# Reading a nanobody interface with a BolA family regulator

The starting design is a 116-residue nanobody set against a BolA family transcriptional regulator from Pseudomonadota. The effects on binding described here are predictions from computer-built structures, not measurements.

Target sequence: MTTGITAEALRARLAELLAPSQLEVIDESAAHAGHAGAAPGGGTHFRVRIASPRFAGLSPVARHRLVYDSLRDFLERGLHALAIETL

Starting nanobody: QVQLQESGGGLVQAGGSLRLSCAASGNTFGINYMGWYRQAPGKEREFVAGIMGSSTDYADSVKGRFTISRDNAKNTVYLQMNSLKPEDTAVYYCAARKKYRAKEYWGQGTQVTVSS

Structure prediction before any mutation:
Amino acid sequence: MTTGITAEALRARLAELLAPSQLEVIDESAAHAGHAGAAPGGGTHFRVRIASPRFAGLSPVARHRLVYDSLRDFLERGLHALAIETL
Amino acid sequence: QVQLQESGGGLVQAGGSLRLSCAASGNTFGINYMGWYRQAPGKEREFVAGIMGSSTDYADSVKGRFTISRDNAKNTVYLQMNSLKPEDTAVYYCAARKKYRAKEYWGQGTQVTVSS
């Protein structure tokens, strides 16, 4: 199943909501082709590397939650795997 | 595939204490985040406390009164609630998420009622 989700869409959402000082969104779907839950057309496995002024004073778990919540509607649309790295 | 079961809710007078438990069962390999959320009648569900590894976080409204802890061997998270106030009255939900997975698992909720 393809999700239609792109790294560009995730990047735009995070840029809008978190005003990151550093942001990289990597579509890792091809590296996971053939795994359970992987889709042939991509759009299922992403890695986010992000630093944001919004993280000031937040614990690691709070930073993780803030990023996860910013992407919630993508998660509901079928995003399968999400690796979050807060910098 | 992961089932979460909350327990420990009940009726308590203001100033009292309760301890909630949430046990994860089923395919629990890889769970890295567990958290507590609550929903009062007519309000949106709100974050209460979360734990990931040794990192913890609390909503401002419960800091200093609530403590989250976890027994990794039992895949169980606890919420110690002290100095309870009527505004803490809500259904408390447990949530869990696996490392590198987008899906979030939720329990059925347990009622906490704090009388004045």
């Amino acid at each position: 199943m393809t999700t239609g989700i792109t790294a560009e869409a995730l990047r735009a959402r995070l840029a809008e909501l978190l005003a990151p000082s550093q942001l990289e969104v990597i579509d890792e779907s091809a590296a996971h082709a053939g795994h359970a839950g992987a889709a042939p057309g991509g759009g299922t496995h992403f890695r986010v590397r992000i630093a944001s002024p919004r993280f000031a004073g937040l614990s690691p778990v709070a930073r993780h939650r803030l990023v996860y919540d910013s992407l919630r509607d993508f998660l509901e649309r079928g995003l399968h795997a999400l690796a979050i790295e807060t910098l | 595939q992961v089932q979460l079961q909350e327990s420990g809710g009940g009726l308590v007078q203001a100033g009292g204490s309760l301890r909630l438990s949430c046990a994860a069962s089923g395919n629990t390999f890889g769970i890295n985040y567990m958290g507590w959320y609550r929903q009062a009648p007519g309000k949106e569900r709100e974050f209460v406390a979360g734990i990931m590894g040794s990192s913890t976080d609390y909503a401002d409204s419960v800091k200093g009164r609530f403590t989250i802890s976890r027994d990794n061997a039992k895949n169980t998270v606890y919420l110690q609630m002290n100095s309870l106030k009527p505004e803490d009255t809500a259904v408390y939900y447990c949530a869990a998420r696996k490392k590198y997975r987008a899906k979030e698992y939720w329990g059925q909720g347990t009622q906490v009622t704090v009388s004045s």

Numbering is sequential along each chain, with no antibody scheme applied. The nanobody's Tyr33 (CDR1) and Phe47 (framework) rest on the target's Val61 and Arg65, respectively. CDR2 covers the target from Ser59 to Arg65. CDR3 reaches the target's helical His64, Tyr68, Arg72 and Leu75, and pairs backbone to backbone with its His80 and strand residue Leu82.

Each round alters the nanobody and is compared with the incumbent, the best design so far.

## Round 1: p.Arg97Tyr and p.Lys103Arg

What happens when CDR3 takes tyrosine at 97 and arginine at 103?

Prediction: The pair is strongly deleterious. Arg97 originally hydrogen-bonds to target His64 and lies against target Tyr68, which Lys103 only grazes. The variant cannot be placed reliably, and neither change can be blamed separately.

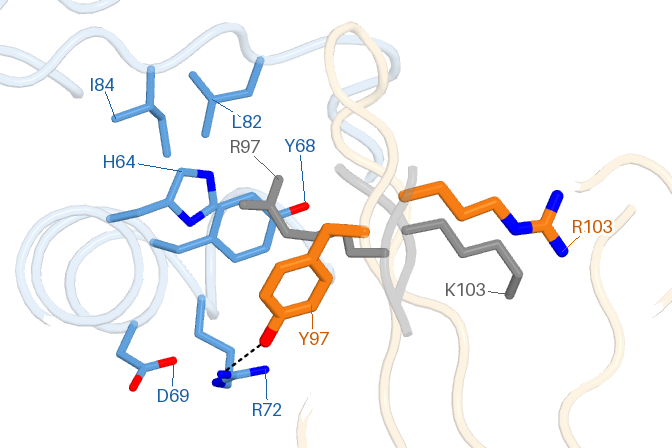
p.Arg97Tyr and p.Lys103Arg near target His64, Tyr68 and Arg72, with old side chains gray, new ones orange and target residues blue. Each close-up shows one of several predicted models, with close polar atoms joined by dashes; the description keeps to bonds found in a majority of the models.

## Round 2: p.Asp57Leu

How does leucine fare in place of this CDR2 aspartate?

Prediction: It is highly deleterious. Asp57 sits against target Ala62 and forms a salt bridge with target Arg65. Leucine is similar in size but uncharged, so losing that bridge may explain why no dependable pose emerges.

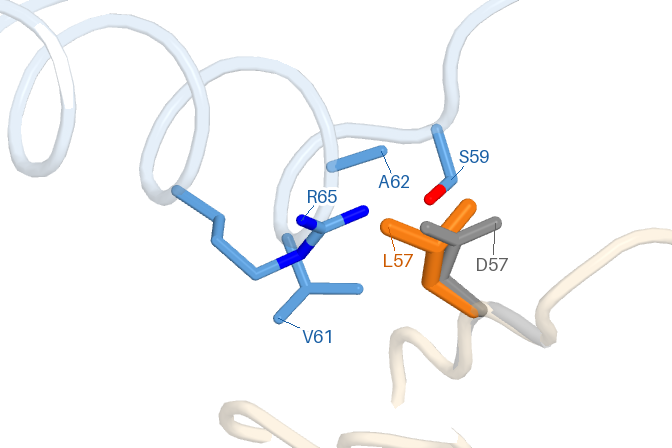
p.Asp57Leu laid onto the earlier pose, beside target Ala62 and Arg65.

## Round 3: p.Asp57Tyr and p.Glu104Lys

What about tyrosine at CDR2 position 57 with lysine at CDR3 position 104?

Prediction: The effect is severely deleterious, leaving no trustworthy pose. Asp57 and Glu104 pair with target Arg65 and Arg72, respectively, and Glu104 also leans on target Tyr68. Both acids disappear, and lysine could repel Arg72, though the individual costs are unknown.

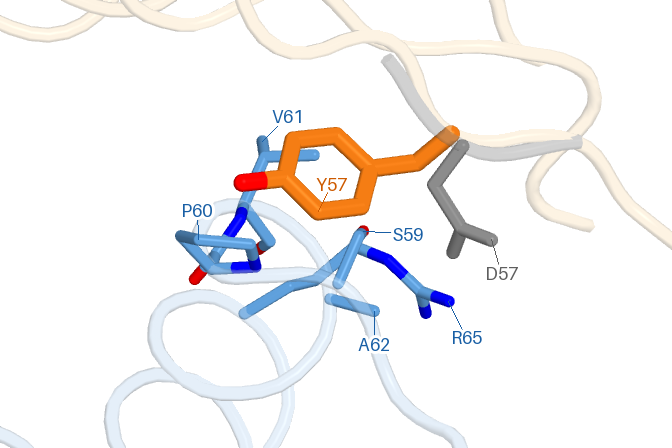
p.Asp57Tyr laid onto the earlier pose, near target Val61, Ala62 and Arg65.

## Round 4: p.Tyr100Ser

Does it matter if this CDR3 ring shrinks to serine?

Prediction: The change is neutral, and the incumbent stays. Like tyrosine, serine touches target Ala83 and makes a backbone hydrogen bond with target Leu82. The ring appears dispensable.

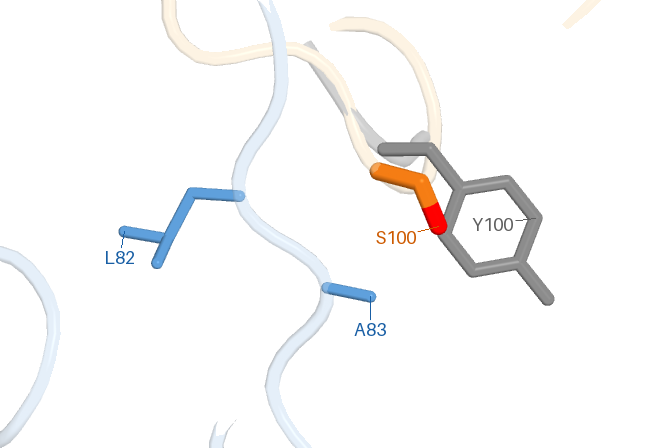
p.Tyr100Ser beside target Leu82 and Ala83.

## Round 5: p.Asn32Asp and p.Arg101Met

What follows from aspartate at CDR1 position 32 and methionine at CDR3 position 101?

Prediction: Together they are beneficial, and both enter the incumbent. Position 32 has no stable target contact either way. Arg101 skims target His80, Ala81 and Leu82, whereas Met101 settles against His80. That packing may help, as may the lower positive charge near an arginine-bearing surface, but neither change is isolated. The gain comes despite losing Arg97's bond to target His64 and Ala102's contact with target Leu75.

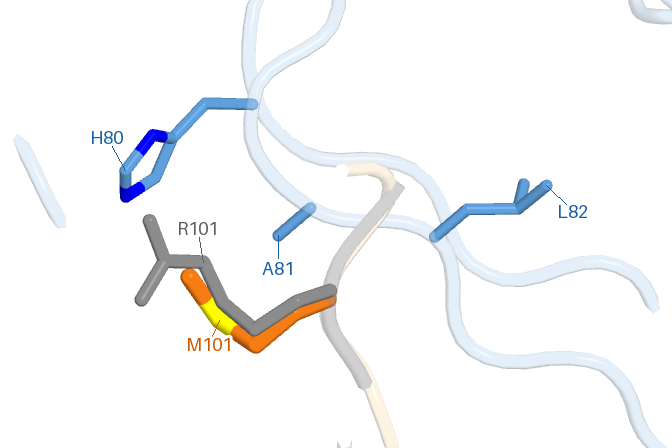
p.Arg101Met beside target His80, Ala81 and Leu82.

## Round 6: p.Tyr100Asp

How does an acid do at CDR3 position 100?

Prediction: Aspartate is beneficial and is carried forward. It keeps tyrosine's backbone bond to target Leu82 and contact with target Ala83, while Ala102 regains target Leu75. These nearly identical contacts do not clearly explain the gain.

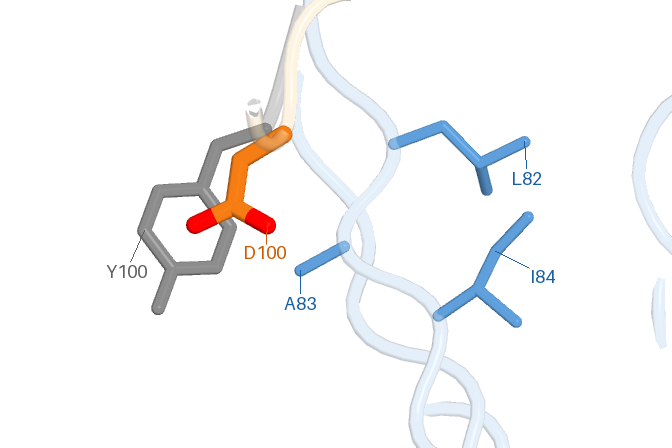
p.Tyr100Asp beside target Leu82, Ala83 and Ile84.

## Round 7: p.Ile51Met

What does a more flexible hydrophobic residue do here in CDR2?

Prediction: The swap is neutral and is not adopted. Both residues only brush target Val61. Ala102 loses target Leu75 at no evident cost, suggesting that this contact matters little.

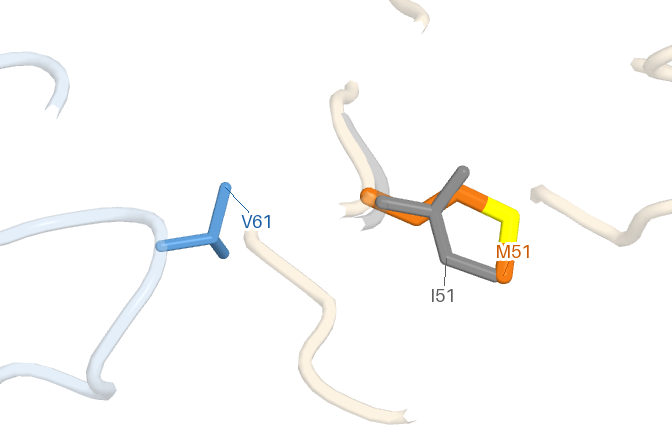
p.Ile51Met near target Val61.

## Round 8: p.Arg97Asn

What if this CDR3 arginine becomes a shorter, uncharged amide?

Prediction: A strongly deleterious effect follows. Arg97 lies against target Tyr68 and, in this comparison, again shows its intermittent bond to target His64. Asn97 lacks that bond and scarcely reaches Tyr68, so arginine's length probably counts.

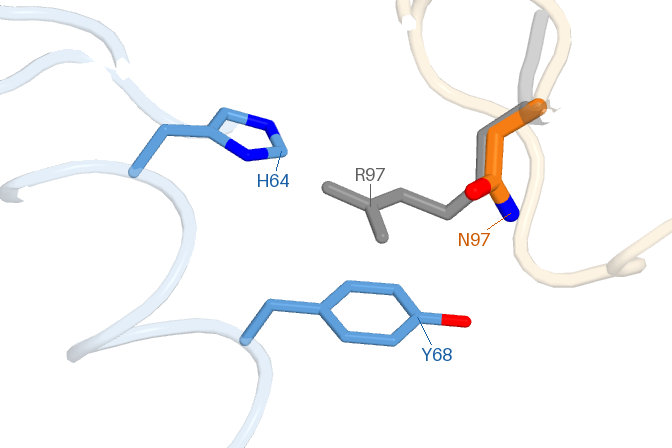
p.Arg97Asn near target His64 and Tyr68.

## Round 9: p.Met101Ser

How does serine compare with methionine at this CDR3 position?

Prediction: Serine is deleterious. Methionine's packing on target His80 gives way to faint contacts with target Tyr68, His80, Ala81 and Leu82, suggesting that a longer nonpolar chain fits better. Ala102 also trades target Leu75 for Ala81, and Arg97 comes near the similarly charged target Arg72.

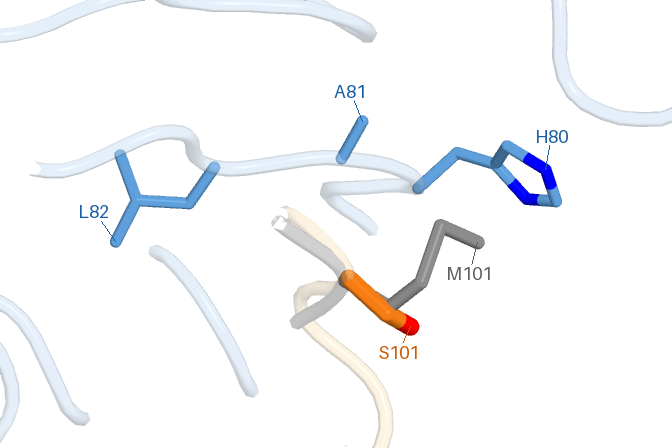
p.Met101Ser beside target His80, Ala81 and Leu82.

## Round 10: p.Arg97Tyr

What does tyrosine at CDR3 position 97 do on its own?

Prediction: It is severely deleterious. No reliable pose replaces the one in which Arg97 meets target His64 and Tyr68. A rigid ring may be unable to follow arginine's flexible path.

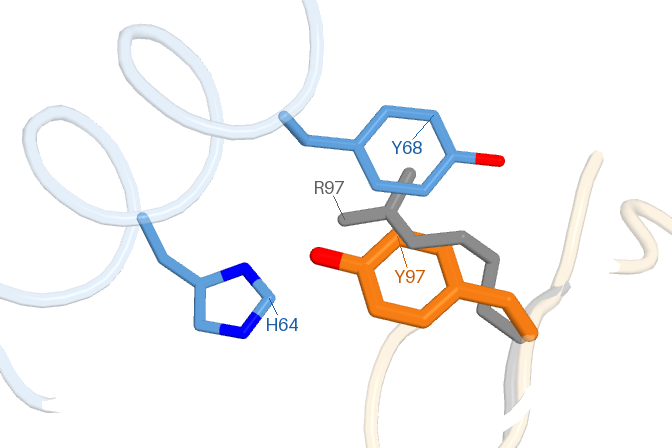
p.Arg97Tyr laid onto the earlier pose, near target His64 and Tyr68.

## Round 11: p.Ser55Ala

What comes of removing this CDR2 hydroxyl?

Prediction: The removal is deleterious. Ser55 fits against target Pro60 and Val61 and hydrogen-bonds to the Val61 backbone, while alanine keeps only Pro60. Asp57 picks up Val61, but Thr56 loses its backbone bond to target Ser59 and Ala102 leaves target Leu75. The hydroxyl probably holds CDR2 at the start of the target helix.

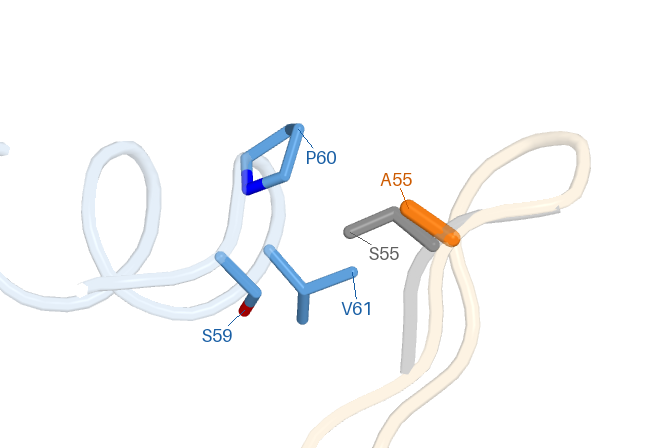
p.Ser55Ala beside target Ser59, Pro60 and Val61.

## Round 12: p.Ser55Arg and p.Lys103Arg

How do arginines at CDR2 position 55 and CDR3 position 103 fare?

Prediction: The combination is highly deleterious. Like alanine, Arg55 keeps target Pro60 but loses the packing and bond with target Val61. Thr56 again releases target Ser59, although Asp57 now bonds to Ser59 and touches Val61. Arg103 grazes target Tyr68, as lysine does, and also target His80. Losing serine plausibly contributes, but the cost cannot be divided.

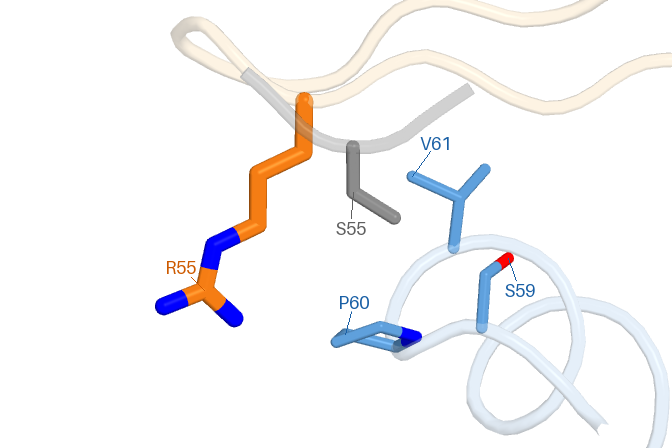
p.Ser55Arg beside target Ser59, Pro60 and Val61.

## Round 13: p.Met52His and p.Glu104Gln

What results from histidine at CDR2 position 52 and glutamine at CDR3 position 104?

Prediction: This pairing is deleterious. Met52 spans target Val61 and His64, whereas histidine retains only Val61. Uncharged Gln104 gives up the salt bridge to target Arg72 and most of the contact with target Tyr68. Ala102 also leaves target Leu75. Either change could be responsible.

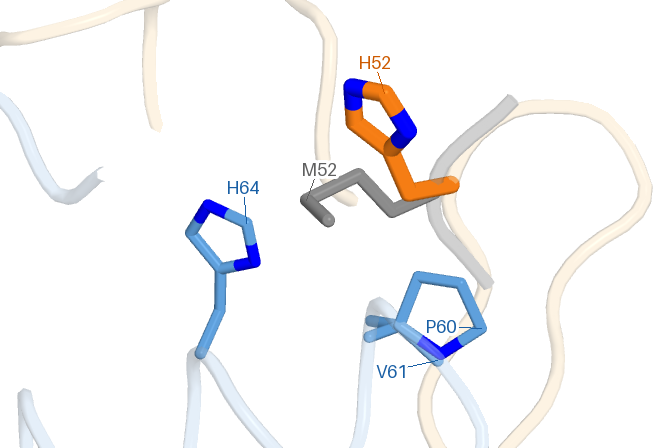
p.Met52His near target Pro60, Val61 and His64.

## Round 14: p.Gly50Ala

What does one added methyl group do at the base of CDR2?

Prediction: It is beneficial, and Ala50 joins the incumbent. Glycine lightly touches target Val61, and alanine also brushes target Arg65. Meanwhile, Ala102 loses target Leu75 and Glu104 loses target Tyr68. The methyl may fill a small gap or steady the backbone, but the contacts alone do not account for the gain.

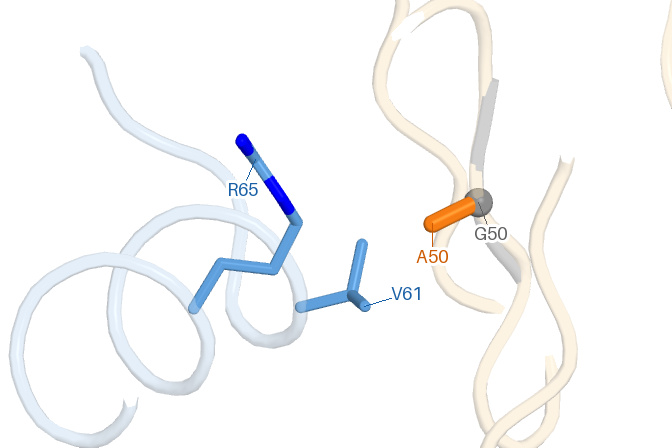
p.Gly50Ala near target Val61 and Arg65.

## Round 15: p.Arg97Tyr

With Ala50 present, how does tyrosine fare at CDR3 position 97?

Prediction: The change is strongly deleterious. The incumbent's Arg97 rests on target Tyr68, close to the positive target Arg72. Tyr97 instead meets target Ala62 and Arg65 in a different pose, again suggesting that the ring does not suit the original arrangement.

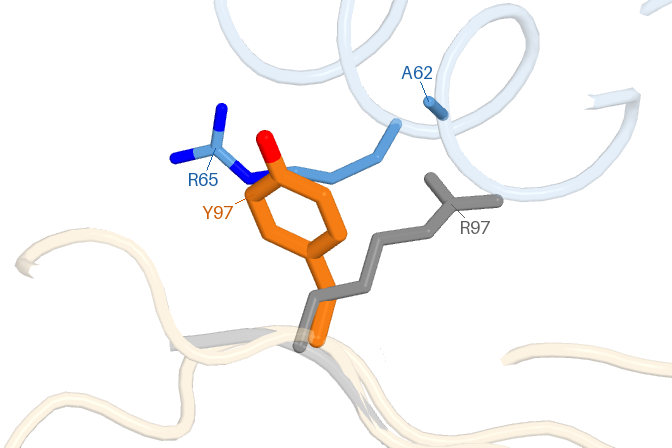
p.Arg97Tyr near target Ala62 and Arg65, with the old binder laid onto the new pose.

## Round 16: p.Asp100Gly

What if CDR3 position 100 has no side chain?

Prediction: Glycine is neutral, so Asp100 stays. The contact with target Ala83 goes, but the backbone bond to target Leu82 survives. This argues that the backbone does the main work, and against crediting aspartate's earlier gain simply to its charge.

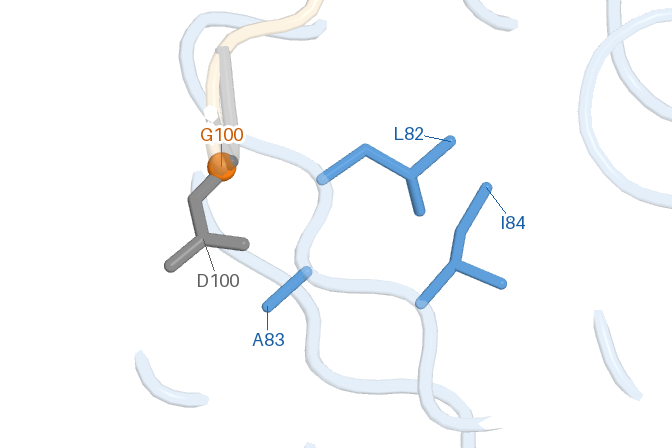
p.Asp100Gly beside target Leu82, Ala83 and Ile84.

## Round 17: p.Arg97Asn

How does asparagine at CDR3 position 97 do alongside Ala50?

Prediction: It is deleterious, though less so than in round 8. Asn97 hydrogen-bonds to target Tyr68 and removes the positive charge near target Arg72, and Glu104 regains Tyr68. These gains apparently do not make up for arginine's packing along that ring.

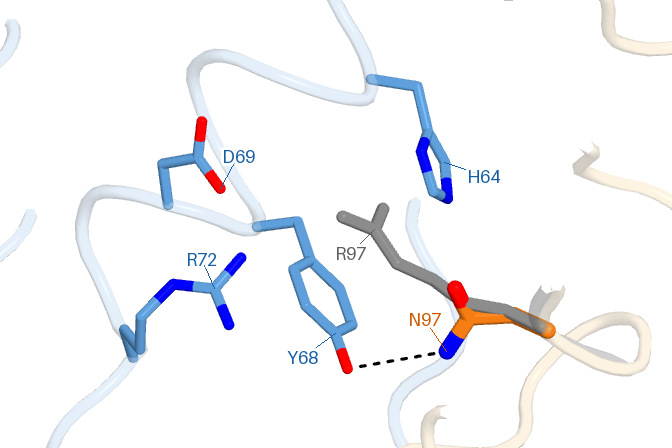
p.Arg97Asn near target His64, Tyr68 and Arg72.

## Round 18: p.Asp100Pro and p.Ala102Pro

What do two prolines do to CDR3?

Prediction: They are severely deleterious. Pro100 makes no lasting contact, giving up the bond to target Leu82 and the packing on target Ala83. Ala102 has backbone bonds to target Tyr68 and His80 and rests on target Leu79 and His80, while Pro102 merely lies against target Ala81 and Leu82. Met101 loses His80 too. Proline restricts the backbone and lacks an amide hydrogen, which likely disrupts the pairing, though neither change is tested alone.

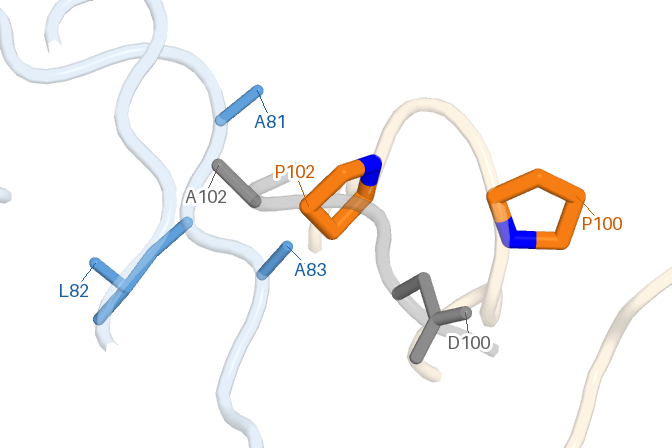
p.Asp100Pro and p.Ala102Pro near target Ala81, Leu82 and Ala83, with the old binder laid onto the new pose.

## The final design

The best design comes from round 14 and carries p.Asn32Asp, p.Gly50Ala, p.Tyr100Asp and p.Arg101Met. It is predicted to be a large improvement on the start, with a confidently modelled interface.

Final nanobody: QVQLQESGGGLVQAGGSLRLSCAASGNTFGIDYMGWYRQAPGKEREFVAAIMGSSTDYADSVKGRFTISRDNAKNTVYLQMNSLKPEDTAVYYCAARKKDMAKEYWGQGTQVTVSS

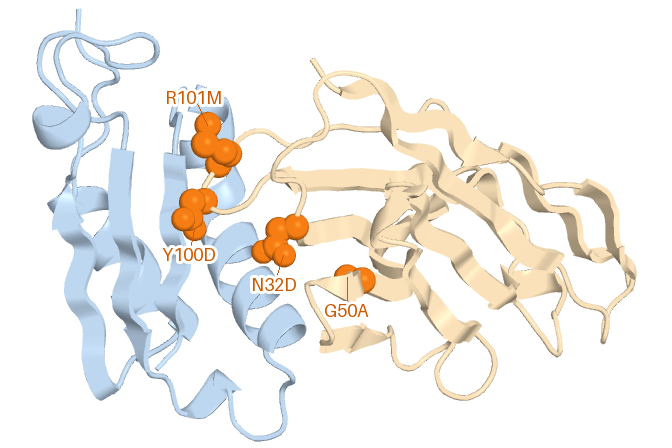
The final complex, with the target pale blue, the nanobody pale orange and the side chains that differ from the start as orange spheres.

## What this target wants

Around the target's Pro60 to Arg65, the predictions favor a small hydrogen-bonding serine at nanobody position 55, an acid at 57 facing target Arg65, and alanine over glycine at 50. Nanobody Tyr33 and Phe47 pack here too but are untested. Met52 and the acidic Glu104, which pairs with target Arg72, look worth keeping, although both are only altered alongside another change.

In CDR3, the predictions favor long, flexible arginine at 97 against target Tyr68, methionine at 101 against target His80, and a backbone free to hydrogen-bond at 100 and 102. Position 100 tolerates several side chains, with aspartate and glycine doing about equally well.

They disfavor tyrosine or asparagine at 97, serine at 101, loss of the hydroxyl at 55, removal of the acids facing the target's arginines, and paired prolines where CDR3 meets the target's strand.